Substitutions in a nanobody against a bacterial putative collagen-binding domain-containing protein

The target was a putative collagen-binding domain-containing protein from bacteria.

Target sequence: MRNNLGYTVSYANKMDLAKMTPKGGLSSTGYCLAQTPSVGAEYLVYAPNGGSFTVNLSATTRVLNVEWFDPSSGSTTSGGSVSGGSTQTFTPPFSGDAVLYLVDAAGHN

Starting nanobody, numbered sequentially along the chain: QVQLVESGGGLVRPGGSLRLSCAASGSILNNLLVGWYRQAPGKQRELVARILFSLFTYYADSVKGRFTISRDNAKNAVYLQMNSLKPEDTAVYYCNAEDFLGEGVEYWGQGTQVTVSS

Computed backbone of the complex, before any changes:
């Protein structure tokens, strides 16, 4: 078991997992959970092999906050923000498997 | 085809514990978003807990602190440990899986009855 149970509880509190559904076709990794309302869209992407991957963000035109979660350390790192409207490439700032969280903070809660 | 078989339901007194099991076949757990739902008579089915990528868990507010979802990849099974059970927890509990690689194709078990009564 990883020594990050407190991290996973805190991280899970940021996202609306009850409303998100698998949409694997949105990411090149195949592991994407999302909800895409007009305001408050969020995406959770898992990259089991790490490295760069794409996410199709065409369902929203709004700005999404970018956060990286490193499962091996439990660390989170801000990735700034991106505008939706197109497919975009993301590169984890660490090696190993990676989790990407994208959220339109306006209207999400 | 993914199949889900629940077990572990039964009758318990208030304050008691049960452990539900959901055995999956036809796909490995890493490809599935697995959760537990429950439905009491006359009520809508509600999400109780989910486990995502072996990393994140979700719990409905009504069960936080009392229920724990977990998984065992070697047995291809997901568990719901239910402690401090209340009469309000009485319901049929369903295992649900959504296939990440099948674009969210959804599978349901047949359900297992949990009854909490004096």
């Amino acid at each position: 078991m990883r020594n990050n149970l407190g991290y996973t509880v805190s991280y899970a509190n940021k996202m609306d997992l009850a409303k998100m559904t698998p949409k694997g076709g949105l990411s090149s990794t195949g592991y994407c959970l999302a909800q895409t309302p007009s305001v408050g869209a969020e995406y959770l992407v898992y990259a089991p092999n790490g490295g760069s991957f794409t996410v199709n963000l065409s369902a929203t035109t709004r700005v999404l906050n970018v956060e990286w979660f490193d499962p091996s350390s439990g660390s989170t790192t801000s990735g700034g923000s991106v505008s939706g409207g197109s497919t975009q490439t993301f590169t984890p700032p660490f090696s190993g498997d990676a989790v990407l969280y994208l959220v339109d903070a306006a209207g999400h809660n | 085809q993914v199949q889900l078989v629940e077990s572990g339901g039964g009758l318990v007194r208030p304050g008691g514990s049960l452990r539900l099991s959901c055995a999956a076949s036809g796909s490995i757990l890493n490809n599935l978003l697995v959760g537990w739902y429950r439905q009491a008579p006359g009520k809508q089915r509600e999400l109780v807990a989910r486990i995502l990528f072996s990393l994140f868990t979700y719990y409905a507010d009504s069960v936080k602190g009392r229920f724990t979802i977990s998984r065992d990849n070697a047995k291809n099974a997901v568990y719901l440990q239910m402690n401090s059970l209340k009469p309000e927890d009485t319901a049929v509990y369903y295992c649900n899986a959504e296939d990440f690689l099948g674009e969210g194709v959804e599978y349901w078990g047949q359900g297992t009855q949990v009854t909490v009564s004096s």

All structures and binding outcomes here were computed predictions, and none was measured in an experiment.

The first mutant changed Ser54 to Gly in CDR2, where the serine had no stable contact with the target. Following this substitution, the complex showed improved predicted binding, and the mutant became the parent for subsequent changes. Gly54 lightly brushed target Arg2, Asn3, Asn4 and Leu5, while binder Leu52 gained contact with target Leu17 and binder Phe56 lost target Thr8. A small, flexible glycine may have let the loop settle closer to the target's N-terminal segment.

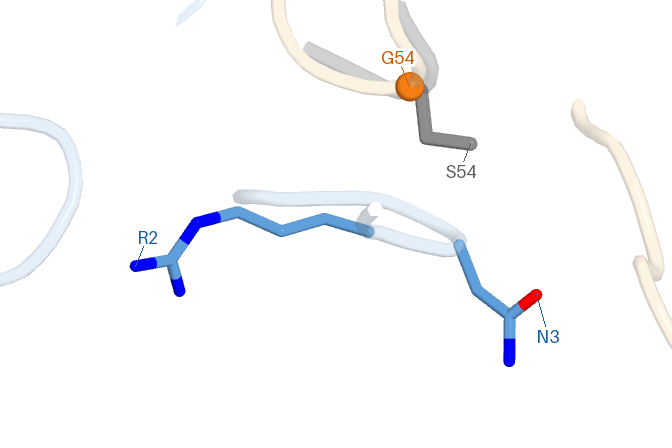
Ser54 to Gly beside target Arg2 and Asn3, with the old side chain gray, the new residue orange and target residues blue. In every panel, a dashed line is a polar contact in that particular model; the discussion ignores those that don't recur across predictions.

Phe100 to Leu altered a CDR3 residue that lay against target Pro22, Tyr31, Cys32 and Leu33. Per the model, the substitution probably left recognition intact, and the parent was retained. Leucine kept only target Leu33, and the binder shifted, losing hydrogen bonds to target Tyr31 and Met20 but gaining packing against target Leu17 and Leu44. The new packing may have offset the losses.

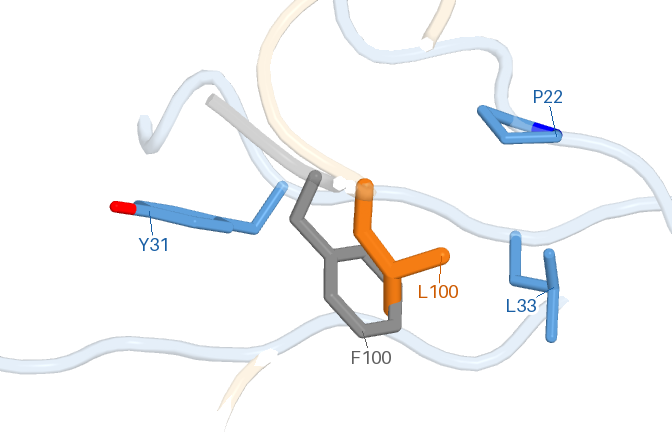
Phe100 to Leu near target Pro22, Tyr31 and Leu33, with the old binder superimposed on the new pose.

The next mutant combined Arg50 to Ser, Ile51 to Phe and Phe100 to Tyr. Arg50 had hydrogen-bonded to the backbone of target Leu17 and Met20, Ile51 had grazed target Asn4, and Phe100 had covered the patch around target Tyr31. The mutant behaved as a compromised binder in the prediction. Neither Ser50 nor Phe51 held a contact, and the pose moved, with Tyr100 against target Tyr31 and Leu33 and backbone-bonded to target Gly24. Serine was probably too short to replace the arginine's bonds, although its effect was not isolated.

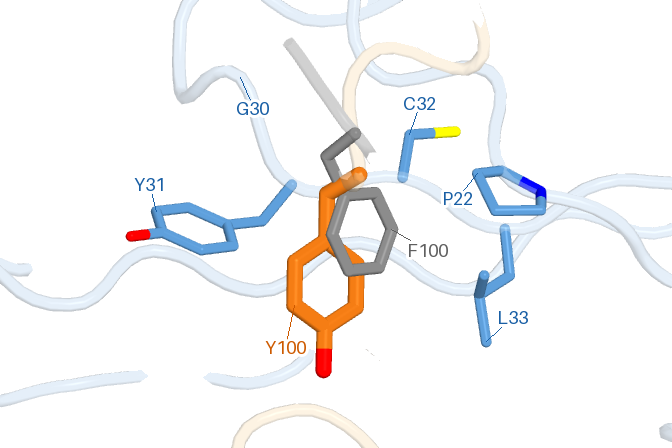
Phe100 to Tyr with target Pro22, Gly30, Tyr31, Cys32 and Leu33.

Ile51 to His and Glu103 to Tyr replaced residues that had only skimmed target Asn4 and Pro22, respectively. Against the parent, the predicted advantage went to the parent. Neither new side chain engaged the target, though binder Phe56 reached target Thr8 and binder Leu101 reached target Gly30. These small contact changes did not explain the decline.

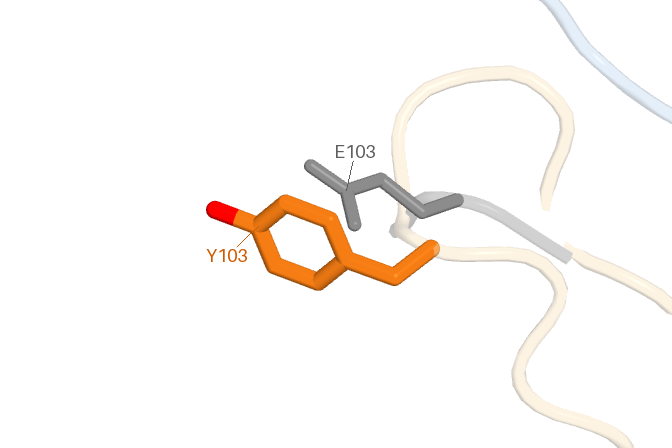
Glu103 to Tyr, with no target residue close enough to be drawn.

Leu52 to Ile was paired with Gly102 to Asn. Leu52, in CDR2, had rested on target Leu17 and Leu33, whereas Gly102, in CDR3, had no lasting contact. The binder bearing both was predicted to outperform the parent, and replaced it. Ile52 kept only target Leu33, and Asn102 remained unengaged. Elsewhere, binder Phe56 regained target Thr8, binder Phe100 formed a backbone hydrogen bond with target Gly24, and binder Leu101 met target Gly30. The benefit may have come from better seating of the loops, but neither substitution could be credited alone.

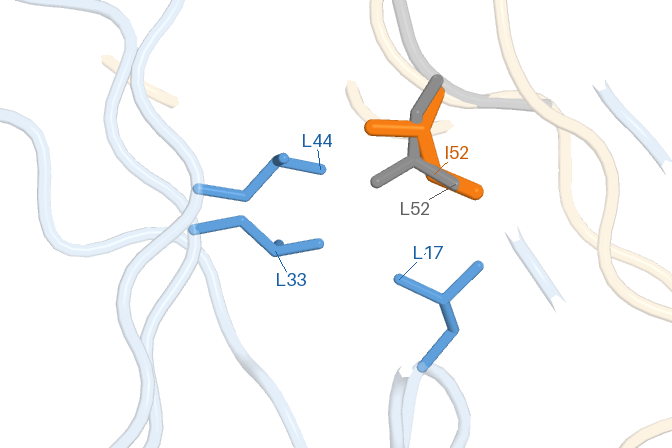
Leu52 to Ile with target Leu17, Leu33 and Leu44.

In CDR1, binder Leu33 to Gly changed a residue that leaned on target Pro22. Following the substitution, the complex showed greatly impaired predicted binding. Glycine made no persistent contact, and the other contacts were unchanged. Removing the side chain probably left a gap beside the proline ring and may also have loosened the binder's backbone.

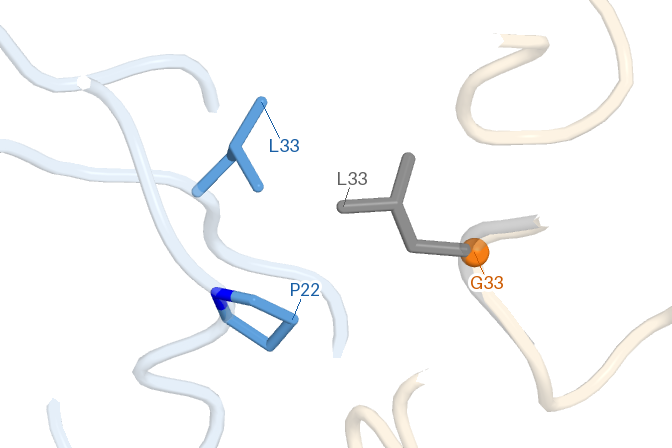
Binder Leu33 to Gly with target Pro22 and Leu33.

Asn30 to Asp, also in CDR1, involved a residue in glancing contact with target Tyr31. Per the model, recognition was probably unaffected, and the parent stayed. Aspartate made the same faint contact, suggesting that this peripheral site could accommodate a negative charge.

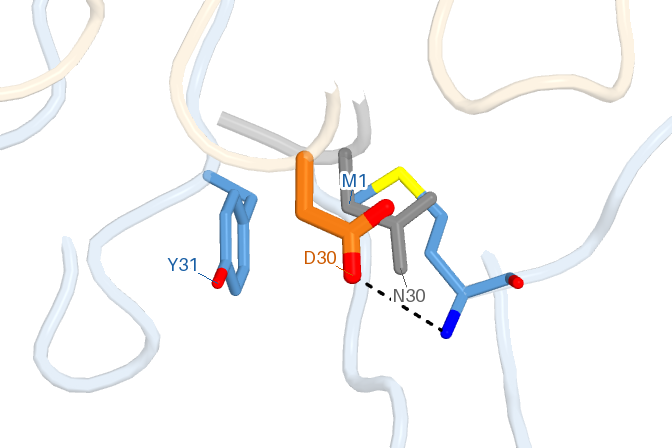
Asn30 to Asp with target Met1 and Tyr31.

Thr57 to Leu enlarged a CDR2 residue that had brushed target Val9, Ala12 and Leu17. The mutant behaved in the model as a binder equivalent to the parent and was not kept. Leu57 packed against target Val9, and binder Ile52 reached target Leu17. Extra nonpolar contact at this spot apparently offered little net benefit.

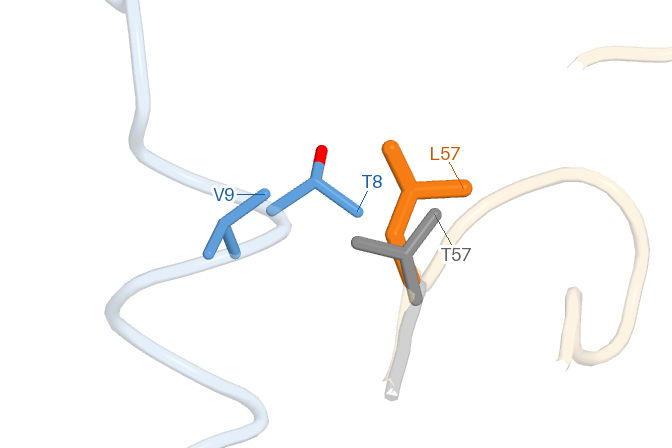
Thr57 to Leu with target Thr8 and Val9.

Asn30 to Ser came together with Phe100 to Glu. Asn30 had grazed target Tyr31, while the Phe100 ring had covered target Pro22, Tyr31, Cys32 and Leu33. In predicted binding, the parent held a large advantage. Ser30 lost contact, and Glu100 retained only the backbone bond to target Gly24. Because leucine had been tolerated at position 100, a charge on this nonpolar patch was the likelier cause, although the serine could have contributed.

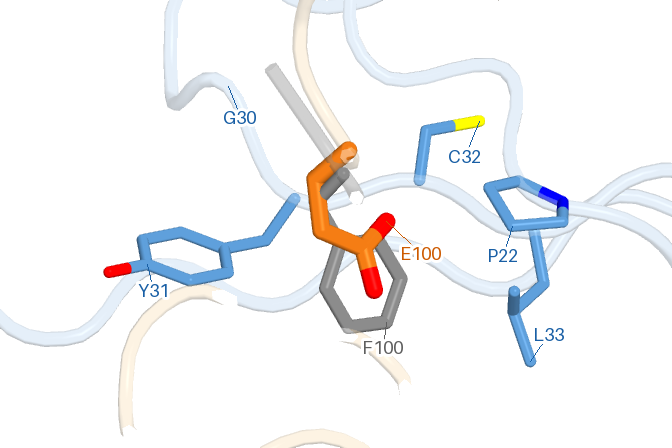
Phe100 to Glu with target Pro22, Gly30, Tyr31, Cys32 and Leu33.

Another mutant joined Phe53 to Val with Glu98 to Tyr. Phe53, in CDR2, had lain across the target's strand residues Tyr31, Leu44 and Tyr46, and Glu98, in CDR3, against target Pro22. The binder bearing this pair was predicted to underperform the parent by a wide margin. It could not be placed reliably on the target, so no contacts were available to explain the result or apportion it between the substitutions.

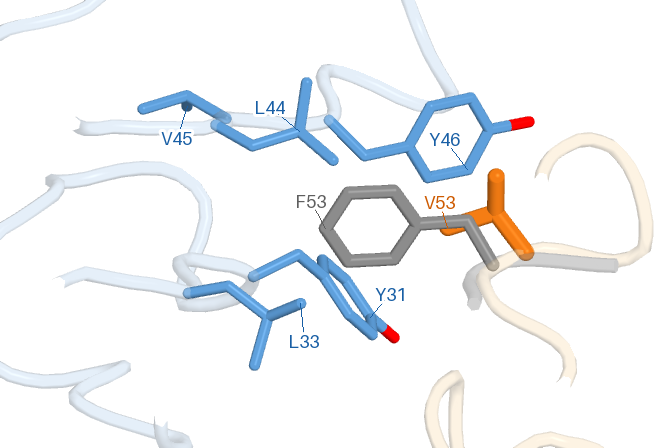
Phe53 to Val with target Tyr31, Leu33, Leu44, Val45 and Tyr46.

Tyr58 to Trp exchanged the CDR2 ring resting on target Leu17 and Ala18. Following the exchange, computed binding was essentially unchanged, and the parent was retained. Tryptophan covered the same residues, and binder Leu55 picked up target Arg2. Either aromatic face seemed adequate for this target loop.

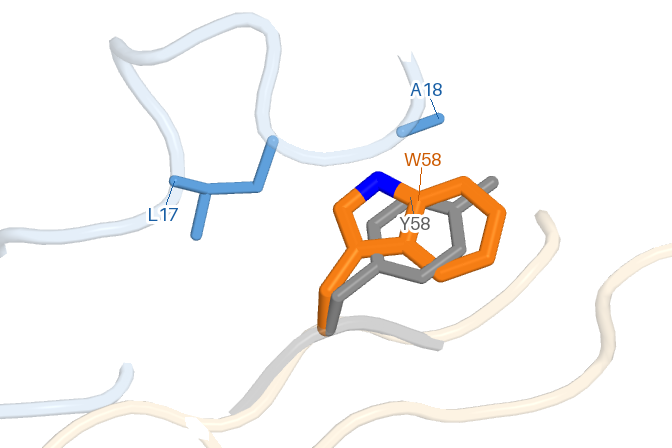
Tyr58 to Trp with target Leu17 and Ala18.

Asn30 to Asp, Leu55 to Ile and Glu106 to Asp were then combined. Leu55, in CDR2, had contacted target Tyr46 and Pro71 and bonded through its backbone to target Thr8. Asn30 had skimmed target Tyr31, and Glu106 had no regular partner. Per the model, the combination probably left recognition as it was, and it was not adopted. Asp30 met target Met1, while Ile55 added packing with target Arg2 and Leu5 and made backbone bonds with target Gly6 and Tyr7. Lost contacts with target Thr8 and Gly30 may have cancelled these gains.

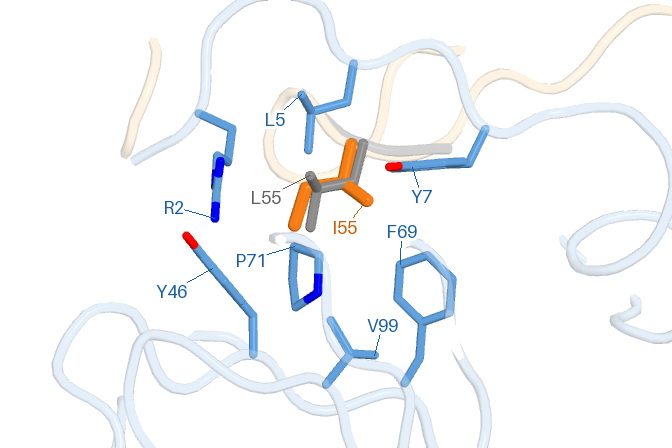
Leu55 to Ile with target Arg2, Leu5, Tyr7, Tyr46, Phe69, Pro71 and Val99.

Binder Leu33 to Val was tested with Phe56 to His. The leucine had touched target Pro22, and Phe56, in CDR2, had sat between the target's helical Thr8 and Tyr11 and its strand residues Leu44, Phe69 and Val99. The mutant was predicted to behave as a severely compromised binder. Val33 still reached the proline, but His56 kept only the strand contacts, and binder Leu55 lost its bond to target Thr8. The smaller, more polar ring probably suited this hydrophobic pocket poorly, though a cost from valine could not be excluded.

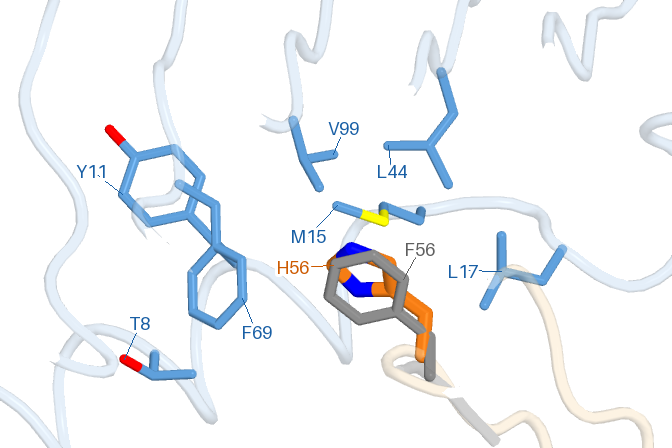
Phe56 to His with target Thr8, Tyr11, Met15, Leu17, Leu44, Phe69 and Val99.

Arg50 to Trp, Phe56 to His and Phe100 to Tyr changed the residues that had, respectively, bonded to target Leu17 and Met20, filled the pocket by target Tyr11 and covered target Tyr31. The computed comparison strongly favored the parent. Trp50 lay against target Leu17 without the hydrogen bonds, and His56 traded its pocket contacts for target Leu5. Tyr100 preserved the phenylalanine's contacts, so the damage more plausibly arose at positions 50 and 56.

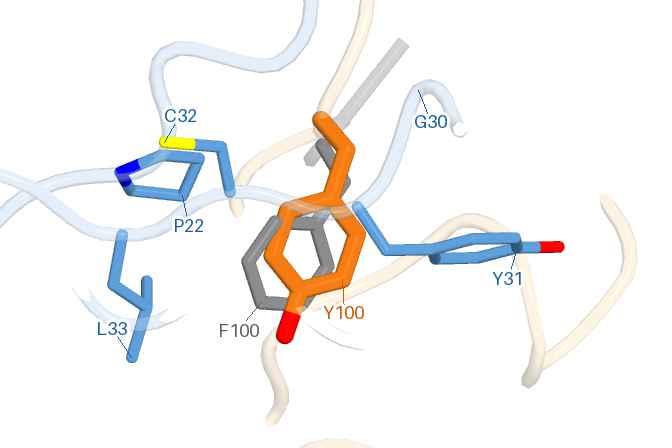
Phe100 to Tyr alongside target Pro22, Gly30, Tyr31, Cys32 and Leu33.

Phe53 to Leu, made alone, replaced the ring spanning target Tyr31, Leu44 and Tyr46. The binder bearing it underperformed the parent in the model. Leucine reached the tyrosines but not target Leu44, and a new hydrogen bond from binder Glu103 to the backbone of target Gly25 did not compensate. This strand surface seemed to need the breadth of the aromatic ring.

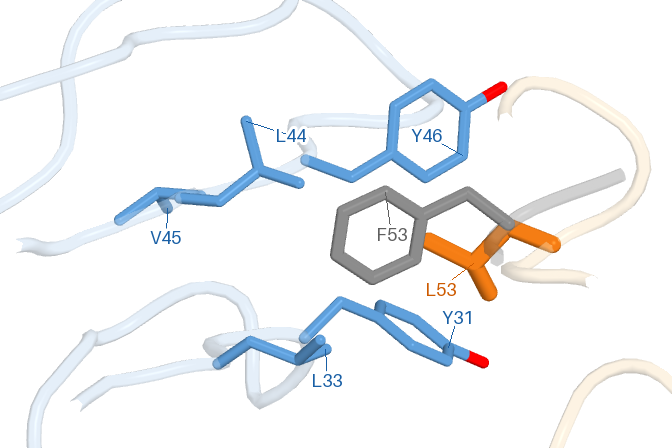
Phe53 to Leu with target Tyr31, Leu33, Leu44, Val45 and Tyr46.

Phe56 to Trp, Glu98 to Val and Phe100 to Trp altered the occupant of the hydrophobic pocket and the CDR3 residues packed against target Pro22. Following these substitutions, the complex showed sharply impaired predicted binding. Trp56 and Val98 kept their predecessors' partners, but Trp100 lost target Leu33 and the bond to target Gly24. Hydrogen bonds to target Tyr31 and Leu17 also disappeared, as did framework Leu47's contact with target Ala18. The bulkier rings may have pushed their neighbors out of position.

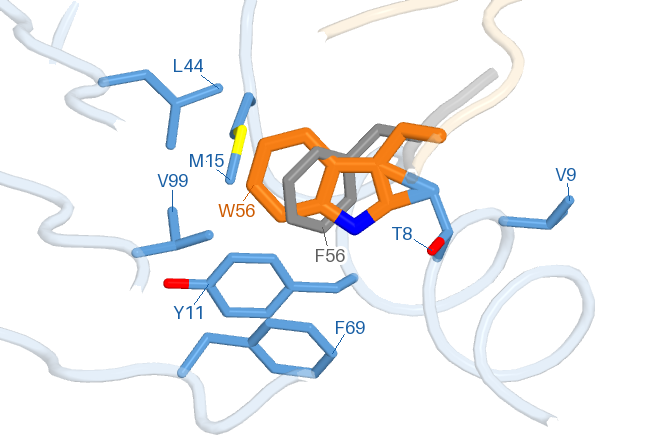
Phe56 to Trp with target Thr8, Val9, Tyr11, Met15, Leu44, Phe69 and Val99.

Phe56 to Trp also appeared with Arg50 to Tyr and Asp99 to Asn. In the parent, Phe56 filled the pocket, Arg50 bonded to target Leu17 and Met20, and Asp99 grazed target Pro22. The mutant behaved as a much poorer binder in the prediction. Trp56 added target Met15 and Asn99 stayed marginal, while Tyr50 bonded to the backbone of target Leu17 but not Met20. An incomplete substitute for arginine, a crowded pocket or both could have been responsible.

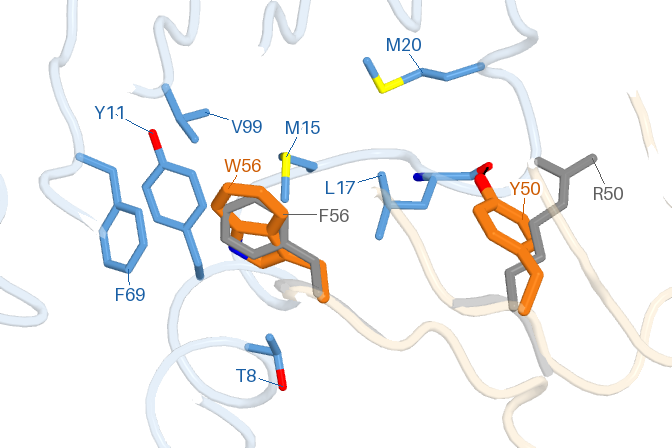
Phe56 to Trp and Arg50 to Tyr with target Thr8, Tyr11, Met15, Leu17, Met20, Phe69 and Val99.

Ile28 to Thr and Leu32 to Tyr, at CDR1 positions without stable target contacts, were combined with Leu55 to Ile, where the leucine had touched target Thr8, Tyr46 and Pro71. Against the parent, the predicted advantage went to the mutant, which was carried forward. Thr28 and Tyr32 remained unengaged, while Ile55 kept the leucine's contacts and added target Arg2 and Leu5. Binder Asn30 and Phe53 gained target Met1, and binder Arg50 bonded to the backbone of target Ala18, although some contacts with target Lys23, Tyr31 and Cys32 were lost. Since Ile55 had earlier been part of a tie, any benefit from it probably depended on the accompanying substitutions.

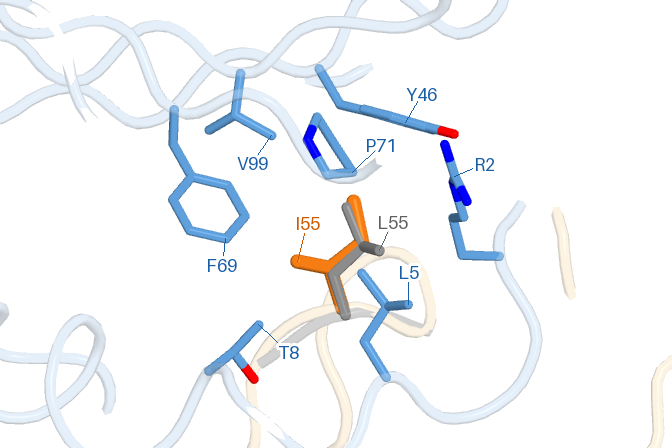
Leu55 to Ile with target Arg2, Leu5, Thr8, Tyr46, Phe69, Pro71 and Val99.

This mutant was the best design overall, with a confidently modelled interface and far better predicted binding than the starting nanobody. It carried Ile28 to Thr, Leu32 to Tyr, Leu52 to Ile, Ser54 to Gly, Leu55 to Ile and Gly102 to Asn.

Final sequence: QVQLVESGGGLVRPGGSLRLSCAASGSTLNNYLVGWYRQAPGKQRELVARIIFGIFTYYADSVKGRFTISRDNAKNAVYLQMNSLKPEDTAVYYCNAEDFLNEGVEYWGQGTQVTVSS

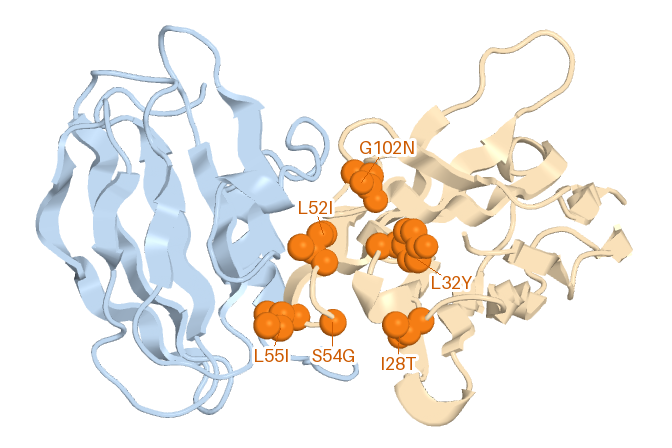
The whole final complex, with the target pale blue, the binder pale orange and side chains that differ from the start as orange spheres.

The predictions favored a closely fitted, largely hydrophobic CDR2. Binder Phe53 spanned target Tyr31, Leu44 and Tyr46, and binder Phe56 filled the pocket between the target's helix and strands. Glycine at binder position 54 lay along the target's N-terminal backbone, with aliphatic side chains at 52 and 55 packing nearby and either tyrosine or tryptophan serving at 58. Around this core, the favored binder kept Arg50 to donate hydrogen bonds to the backbone of target Leu17, Ala18 and Met20, its own Leu33 against target Pro22, and a hydrophobic residue at 100.

The clearest changes to avoid, each predicted to be harmful alone, were removing the side chain at binder position 33 and replacing the ring at 53 with leucine. Replacing Arg50 or Ile51, placing histidine or tryptophan at 56, and placing glutamate or bulkier rings at 100 were also disfavored, though they were tested only in combinations. Added contact did not reliably improve predicted binding, and every mutant that advanced had left Arg50, Phe53, Phe56 and Phe100 in place while adjusting the binder around them.